# Designing an antibody Fv against a bacterial pyridoxamine 5'-phosphate oxidase family protein

The target is a bacterial pyridoxamine 5'-phosphate oxidase family protein: MLSEAVKNLLNEQLWYIATFSDEPNAVPVGFKMVSDDEKLIVGDVFMETTAKNIQATGKAAVSVCNPATSEGYQIKGSAEYLSEGPVVDMLKKVAAEKFGGALAAKGAVVITPEKVIVTTPGPDNKKEL

The starting Fv, numbered sequentially along each chain: VH: QVQLQESGPGLVAPSQSLSITCTVSGFLLIHNAVNWVRQPPGKGLEWLGMIRIGGETDYNSALKSRLSISKDNSKSQVFLKMNSLHTDDTARYYCARQAFGIMDYWGQGTTVTVSS VL: DIVLTQSPASLSASVGETVTITCRASGNVGYKLAWYQQKQGKSPQLLVYYVDNLADGVPSRFSGSGSGTQYSLKINSLQPDDFGSYYCQHSYIPPYTFGGGTKLEIK

A model of the two together, with the target as the first chain:
Amino acid sequence: MLSEAVKNLLNEQLWYIATFSDEPNAVPVGFKMVSDDEKLIVGDVFMETTAKNIQATGKAAVSVCNPATSEGYQIKGSAEYLSEGPVVDMLKKVAAEKFGGALAAKGAVVITPEKVIVTTPGPDNKKEL
Amino acid sequence: QVQLQESGPGLVAPSQSLSITCTVSGFLLIHNAVNWVRQPPGKGLEWLGMIRIGGETDYNSALKSRLSISKDNSKSQVFLKMNSLHTDDTARYYCARQAFGIMDYWGQGTTVTVSS
Amino acid sequence: DIVLTQSPASLSASVGETVTITCRASGNVGYKLAWYQQKQGKSPQLLVYYVDNLADGVPSRFSGSGSGTQYSLKINSLQPDDFGSYYCQHSYIPPYTFGGGTKLEIK
């Protein structure tokens, strides 16, 4: 599902997560990673609306872009919110390793990619991968 | 709940090919990767490879030239193929569901004996 | 490839004793280290994940520890049901690998 180019950009750049219920919501997220299973994981430190929307609709999109090159993708998929279990335990390990324990995830958003859309300007723009 | 079940040929001659099917239930193959692991009689566990949700694969370095893992998402089946069998390939073969690097559910395994 | 070296390869202990099994990695595997238990004639089962998290249903007499390249599994108050084989496994970078195993026999 995710090419190396897409994974590299996801690892390098900030993500913007879009969700909805009654209205759209879009926020930046920095506590994020791509799993070995090619799922998109976001640590919940301060979420309110994003978590509620996912619990209501089970859907999310991530927009990622390199502002220097304009390389970009939109990843759409199913989403779930988890307040415990292996993914939350994993985020606690990541926080300890990368942030010295300064961030405490109270939960996780897990996005299973279903569509990857090129947003890079040019001949491949809007192509579904 | 989550279940995995391996089905294989039992007895196979050397130099032939092995095909094993892992049938899963209680989860979708578009949500979890699946690993293959084998265990020769009286020996330890050996990781063979995995197939990810998008169909990408990784293999044991020593066996890579002889292994192929594929799946059919709609049938909930994962396939292991191994070519050019040796008697050393006699083992119990397992499939296991992966979640975030963890093999949390295992099949019962199927024994394959490679013998003339 | 990262190689996992378990020790001891086998050990015998009495019910009620405490045992420790070690797993040394040839390269850093961080938190991506798990332990599996295999009772005789059965499939492996997840015991500990991410170094020190017990899988559901695993008694608290089991504990995992370690970091970097050095990891341990400790079993306090050994019970008859604990006999079998134990394997460490990393999921840091493919290919994944298992340790050689430790066979635990109860006296």

Nothing here was measured experimentally; all structures and effects on binding are computational predictions.

## H:G101R

H:G101R, in CDR-H3, is predicted to stabilize the complex. H:Gly101 only grazes Asp37 of the target (whose residues carry no chain prefix), whereas the arginine lies against Asp36 and forms a salt bridge with it. A long, positive side chain suits this acidic loop, which probably explains the gain.

Nearby, H:Ile53 meets Asp37 and L:Asn53 gains a hydrogen bond to Asp89, while H:His31 loses Lys39 and Thr112, and H:Arg52 loses its bond to the Asp36 backbone. This design becomes the parent sequence on which the next is built.

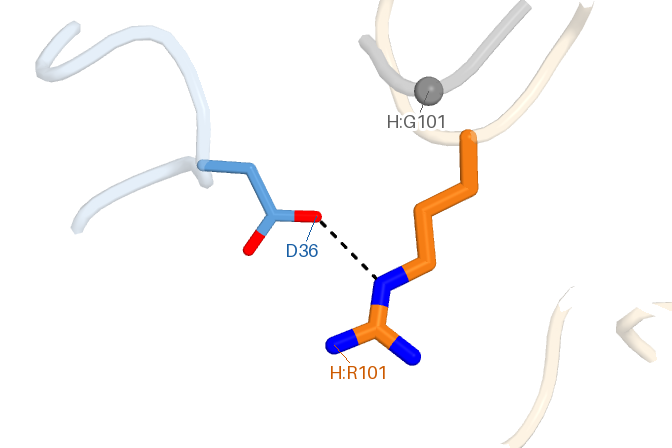
H:G101R beside Asp36, with the old residue in gray, the new one in orange and the target in blue. Dashes in these pictures mark polar contacts in a single prediction; the discussion ignores those that don't recur across predictions.

## H:I53L

With H:I53L, in CDR-H2, predicted stability is essentially unchanged. Leucine rests against Asp37 and Glu38 just as isoleucine does, so the site seems indifferent to where the side chain branches. The parent sequence keeps isoleucine.

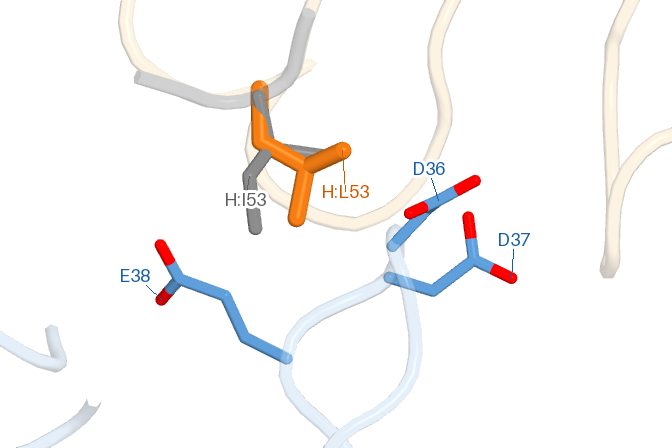
H:I53L near Asp36, Asp37 and Glu38.

## L:Y50R

L:Y50R, in CDR-L2, is predicted to destabilize the complex severely. L:Tyr50 lies across Pro86, Asp89, Met90 and Lys93 on a target helix. The variant cannot be placed reliably on the target, so its contacts are unknown. A flexible, charged chain is plausibly a poor replacement for a flat ring on this surface. Tyrosine stays.

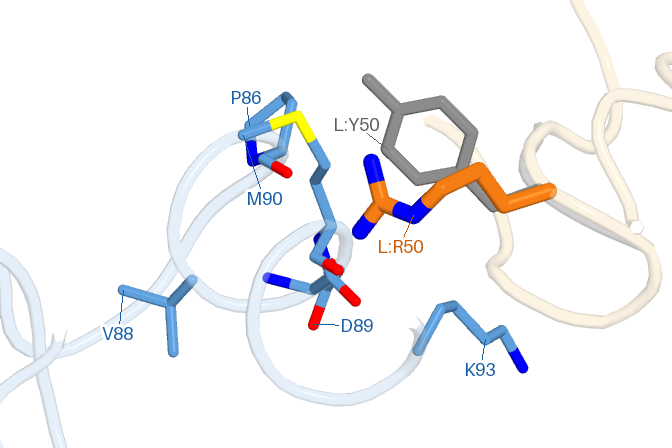
L:Y50R overlaid on the parent pose, with Pro86, Asp89, Met90 and Lys93.

## H:A33L

The CDR-H1 substitution H:A33L is predicted to stabilize the complex. Alanine hardly reaches Asp37, but leucine sits against both Asp36 and Asp37, probably filling spare room beside the loop. H:His31 also recovers its backbone hydrogen bond to Lys39, H:Phe100 contacts Lys39, and H:Ile102 meets Pro86. Leucine joins H:Arg101 in the parent sequence.

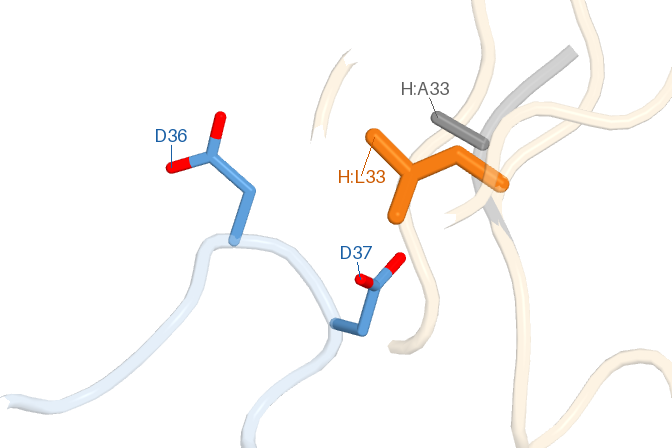
H:A33L next to Asp36 and Asp37.

## H:H31W

Also in CDR-H1, H:H31W is predicted to destabilize the complex. Both residues hydrogen-bond to Lys39 through their own backbone, and the larger indole adds no new interaction. The contacts do not explain the loss, and histidine is retained.

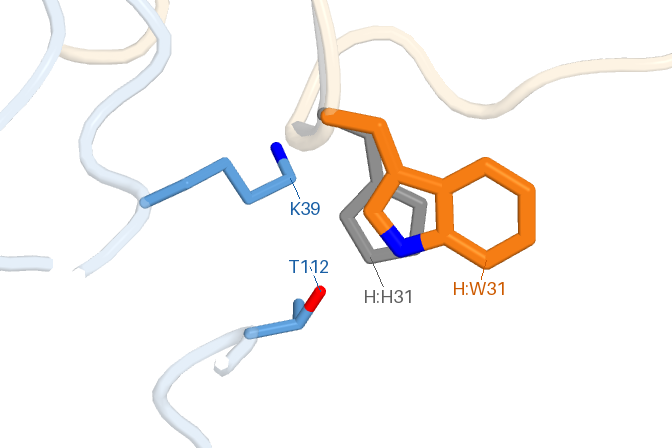
H:H31W with Lys39 and Thr112.

## H:I53V/L:Y50F/L:D52L

Together, H:I53V/L:Y50F/L:D52L are predicted to destabilize the complex greatly, and no dependable binding arrangement emerges. In the parent sequence, H:Ile53 touches Met1, Asp37 and Glu38, L:Tyr50 covers the helix, and L:Asp52 in CDR-L2 forms a salt bridge with Lys93. The substitutions shorten the first side chain, remove the hydroxyl from the second and take the charge off the third. Losing the salt bridge could well be costly, but this design cannot apportion the blame. None of the three is kept.

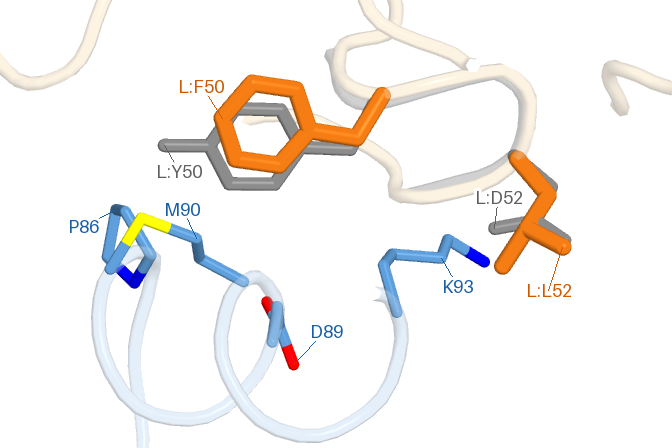
L:Y50F and L:D52L overlaid on the parent pose, with Pro86, Asp89, Met90 and Lys93.

## L:Y49H

The framework substitution L:Y49H is predicted to destabilize the complex. L:Tyr49 lies against Pro86 and Asp89 and hydrogen-bonds to the latter. Histidine preserves that bond and the Pro86 contact but no longer fits closely against Asp89, suggesting that the larger ring matters as well as the polar group. The parent sequence is unchanged.

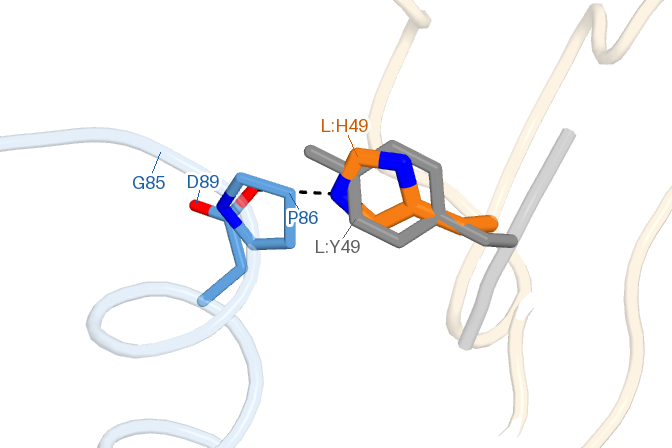
L:Y49H beside Gly85, Pro86 and Asp89.

## H:I53N/H:F100H/H:R101Y

The combination H:I53N/H:F100H/H:R101Y, spanning CDR-H2 and CDR-H3, is predicted to stabilize the complex. H:Asn53 gives up the isoleucine's contacts with Met1 and Glu38, but stays against Asp37 and hydrogen-bonds to its backbone. H:His100 keeps Val87 and the backbone-mediated bond to Asp37. It drops the phenylalanine's contacts with Ser35, Lys39 and Ile41, while reaching Met90 and bonding through its backbone to Asp36.

H:Tyr101 trades the salt bridge for close contact with Ser35, Asp36 and Met90, plus hydrogen bonds to Asp36 that involve the backbone of each partner. Elsewhere, H:Gln98 bonds to Asp36, L:Asn53 bonds to Lys93 and H:His31 regains Thr112, although H:Ile102 leaves Pro86.

The acidic loop apparently can be held well by a neutral hydrogen-bond network, without a countercharge at position 101. No single substitution can be credited, and all three enter the parent sequence.

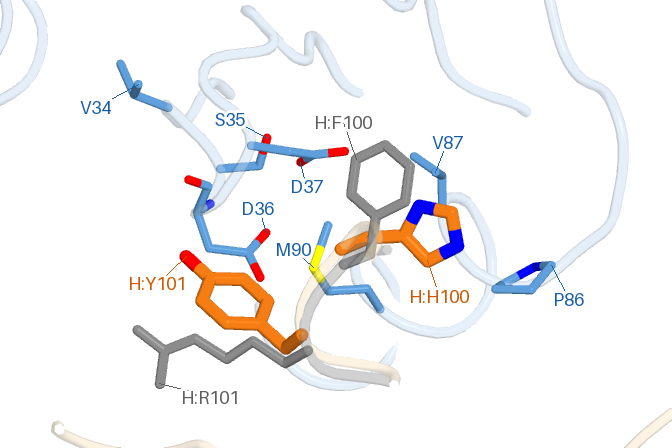
H:F100H and H:R101Y among Ser35, Asp36, Asp37, Val87 and Met90.

## H:N53V

H:N53V has no appreciable effect on predicted stability. Valine loses the hydrogen bond to the Asp37 backbone but touches both Asp37 and Glu38, and H:Glu56 comes near the like-charged Glu38. The asparagine's bond therefore seems dispensable, which points toward the CDR-H3 pair as the source of the preceding gain. Asparagine remains in the parent sequence.

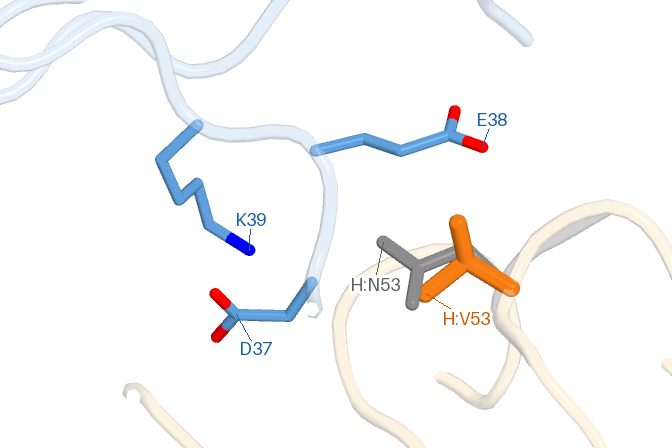
H:N53V near Asp37, Glu38 and Lys39.

## L:Y50I

A large destabilization of the complex is predicted for L:Y50I. Isoleucine holds on to Met90 and Lys93 but misses Pro86 and Asp89. L:Tyr31 gains a hydrogen bond to Glu97 yet loses Val94, the bonds from H:His100 to Asp36 and from L:Asn53 to Lys93 disappear, and H:Glu56 approaches Glu38. Hydrophobicity alone seems insufficient without the tyrosine's reach, and the substitution is dropped.

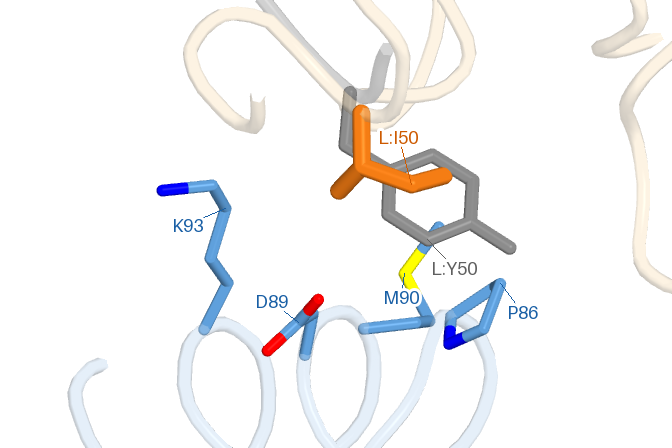
L:Y50I with Pro86, Asp89, Met90 and Lys93.

## L:Y50E

L:Y50E is predicted to destabilize the complex sharply, leaving no trustworthy model of the bound state. Glutamate could in principle pair with Lys93, but it would also bring negative charge near Asp89 and remove the ring that covers Pro86 and Met90. The parent sequence keeps its tyrosine.

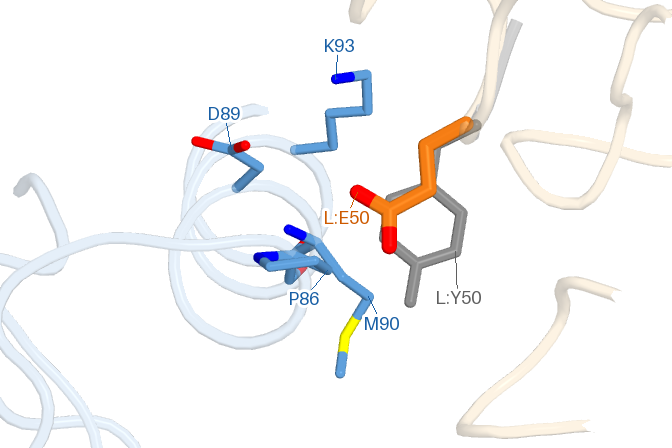
L:Y50E with the helix residues Pro86, Asp89, Met90 and Lys93.

## L:Y50D

For L:Y50D, the prediction is again a strongly destabilized complex whose geometry cannot be settled. The shorter aspartate would cover still less of the stretch from Pro86 to Lys93. Since positive, negative and aliphatic replacements all fare badly, the likely common cause is loss of the tyrosine's broad contact. This design is also set aside.

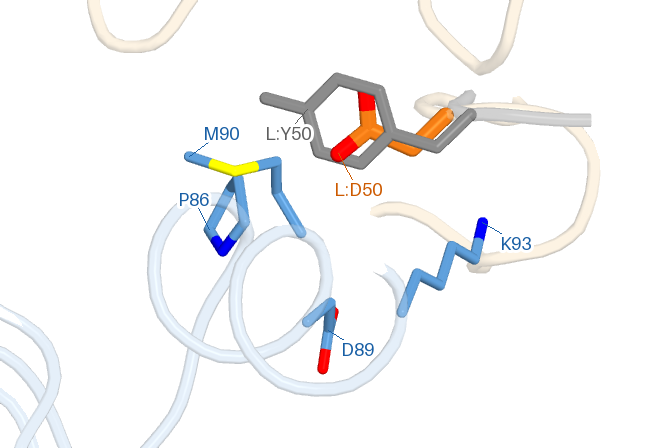
L:Y50D near Pro86, Asp89, Met90 and Lys93.

## L:Y31F

In CDR-L1, L:Y31F is predicted to leave the complex about as stable as before. Phenylalanine lies along Met90, Lys93, Val94 and Glu97, as tyrosine does, so the ring appears to do the work with little help from the hydroxyl. The parent sequence stands.

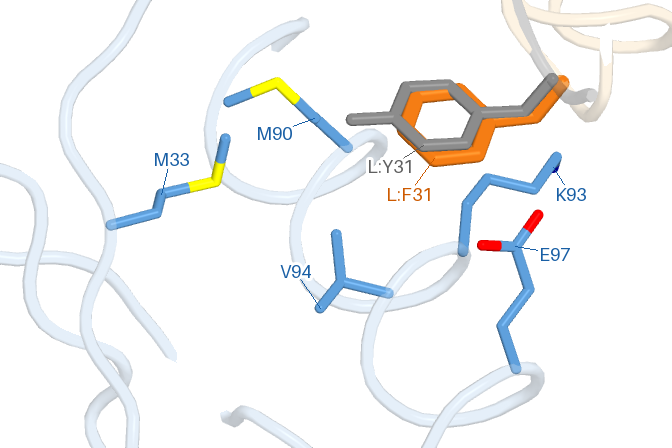
L:Y31F against Met90, Lys93, Val94 and Glu97.

## H:L33Y

H:L33Y is predicted to destabilize the complex substantially. Tyrosine keeps the leucine's contacts with Asp36 and Asp37 and adds a hydrogen bond to the Asp36 backbone, while H:Ile102 returns to Pro86. However, H:Asn53 no longer rests on Asp37, and H:Tyr101 loses Ser35. The ring may crowd its neighbors in a space that alanine underfills and leucine fits. Leucine is kept.

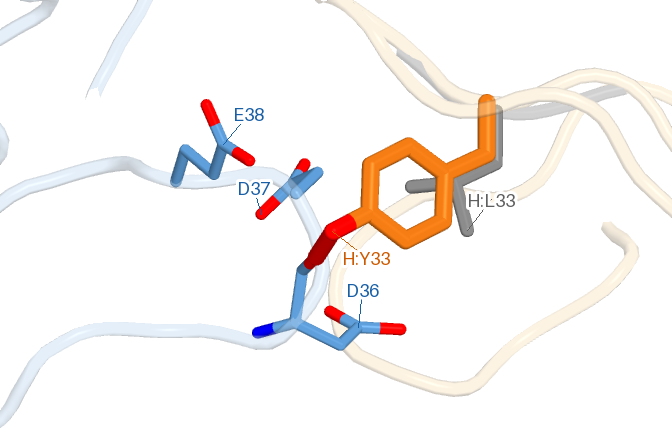
H:L33Y beside Asp36, Asp37 and Glu38.

## The final design

The best design is the one from H:I53N/H:F100H/H:R101Y, which differs from the start by H:A33L/H:I53N/H:F100H/H:G101Y. It is predicted to form a far more stable complex than the starting Fv, and its interface is modelled with confidence.

Final sequence: VH: QVQLQESGPGLVAPSQSLSITCTVSGFLLIHNLVNWVRQPPGKGLEWLGMIRNGGETDYNSALKSRLSISKDNSKSQVFLKMNSLHTDDTARYYCARQAHYIMDYWGQGTTVTVSS VL: DIVLTQSPASLSASVGETVTITCRASGNVGYKLAWYQQKQGKSPQLLVYYVDNLADGVPSRFSGSGSGTQYSLKINSLQPDDFGSYYCQHSYIPPYTFGGGTKLEIK

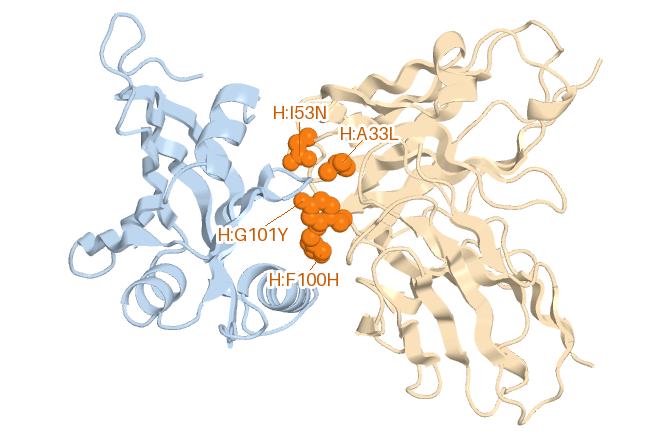
The whole final complex, with the target in pale blue, the Fv in pale orange and the side chains that differ from the start as orange spheres.

## What this target wants from a binder

At the target's Asp36–Asp37 loop, the predictions favor close fit and hydrogen bonding from the heavy chain. That means a medium aliphatic side chain at H:33 and a large one that reaches Asp36 at H:101, with H:Tyr101 alongside H:His100 the best pairing tried. H:Asn32 and H:Gln98 supply further hydrogen bonds. Position H:53 is permissive, with leucine matching isoleucine and valine matching asparagine.

On the helix from Pro86 to Glu97, the predictions favor light-chain aromatics: tyrosine at L:49 and especially L:50, and tyrosine or phenylalanine at L:31. The L:Asp52 salt bridge to Lys93 is prudent to keep, although it was never tested alone. They disfavor charged or aliphatic residues at L:50, the smaller histidine ring at L:49, and added bulk from tryptophan at H:31 or tyrosine at H:33.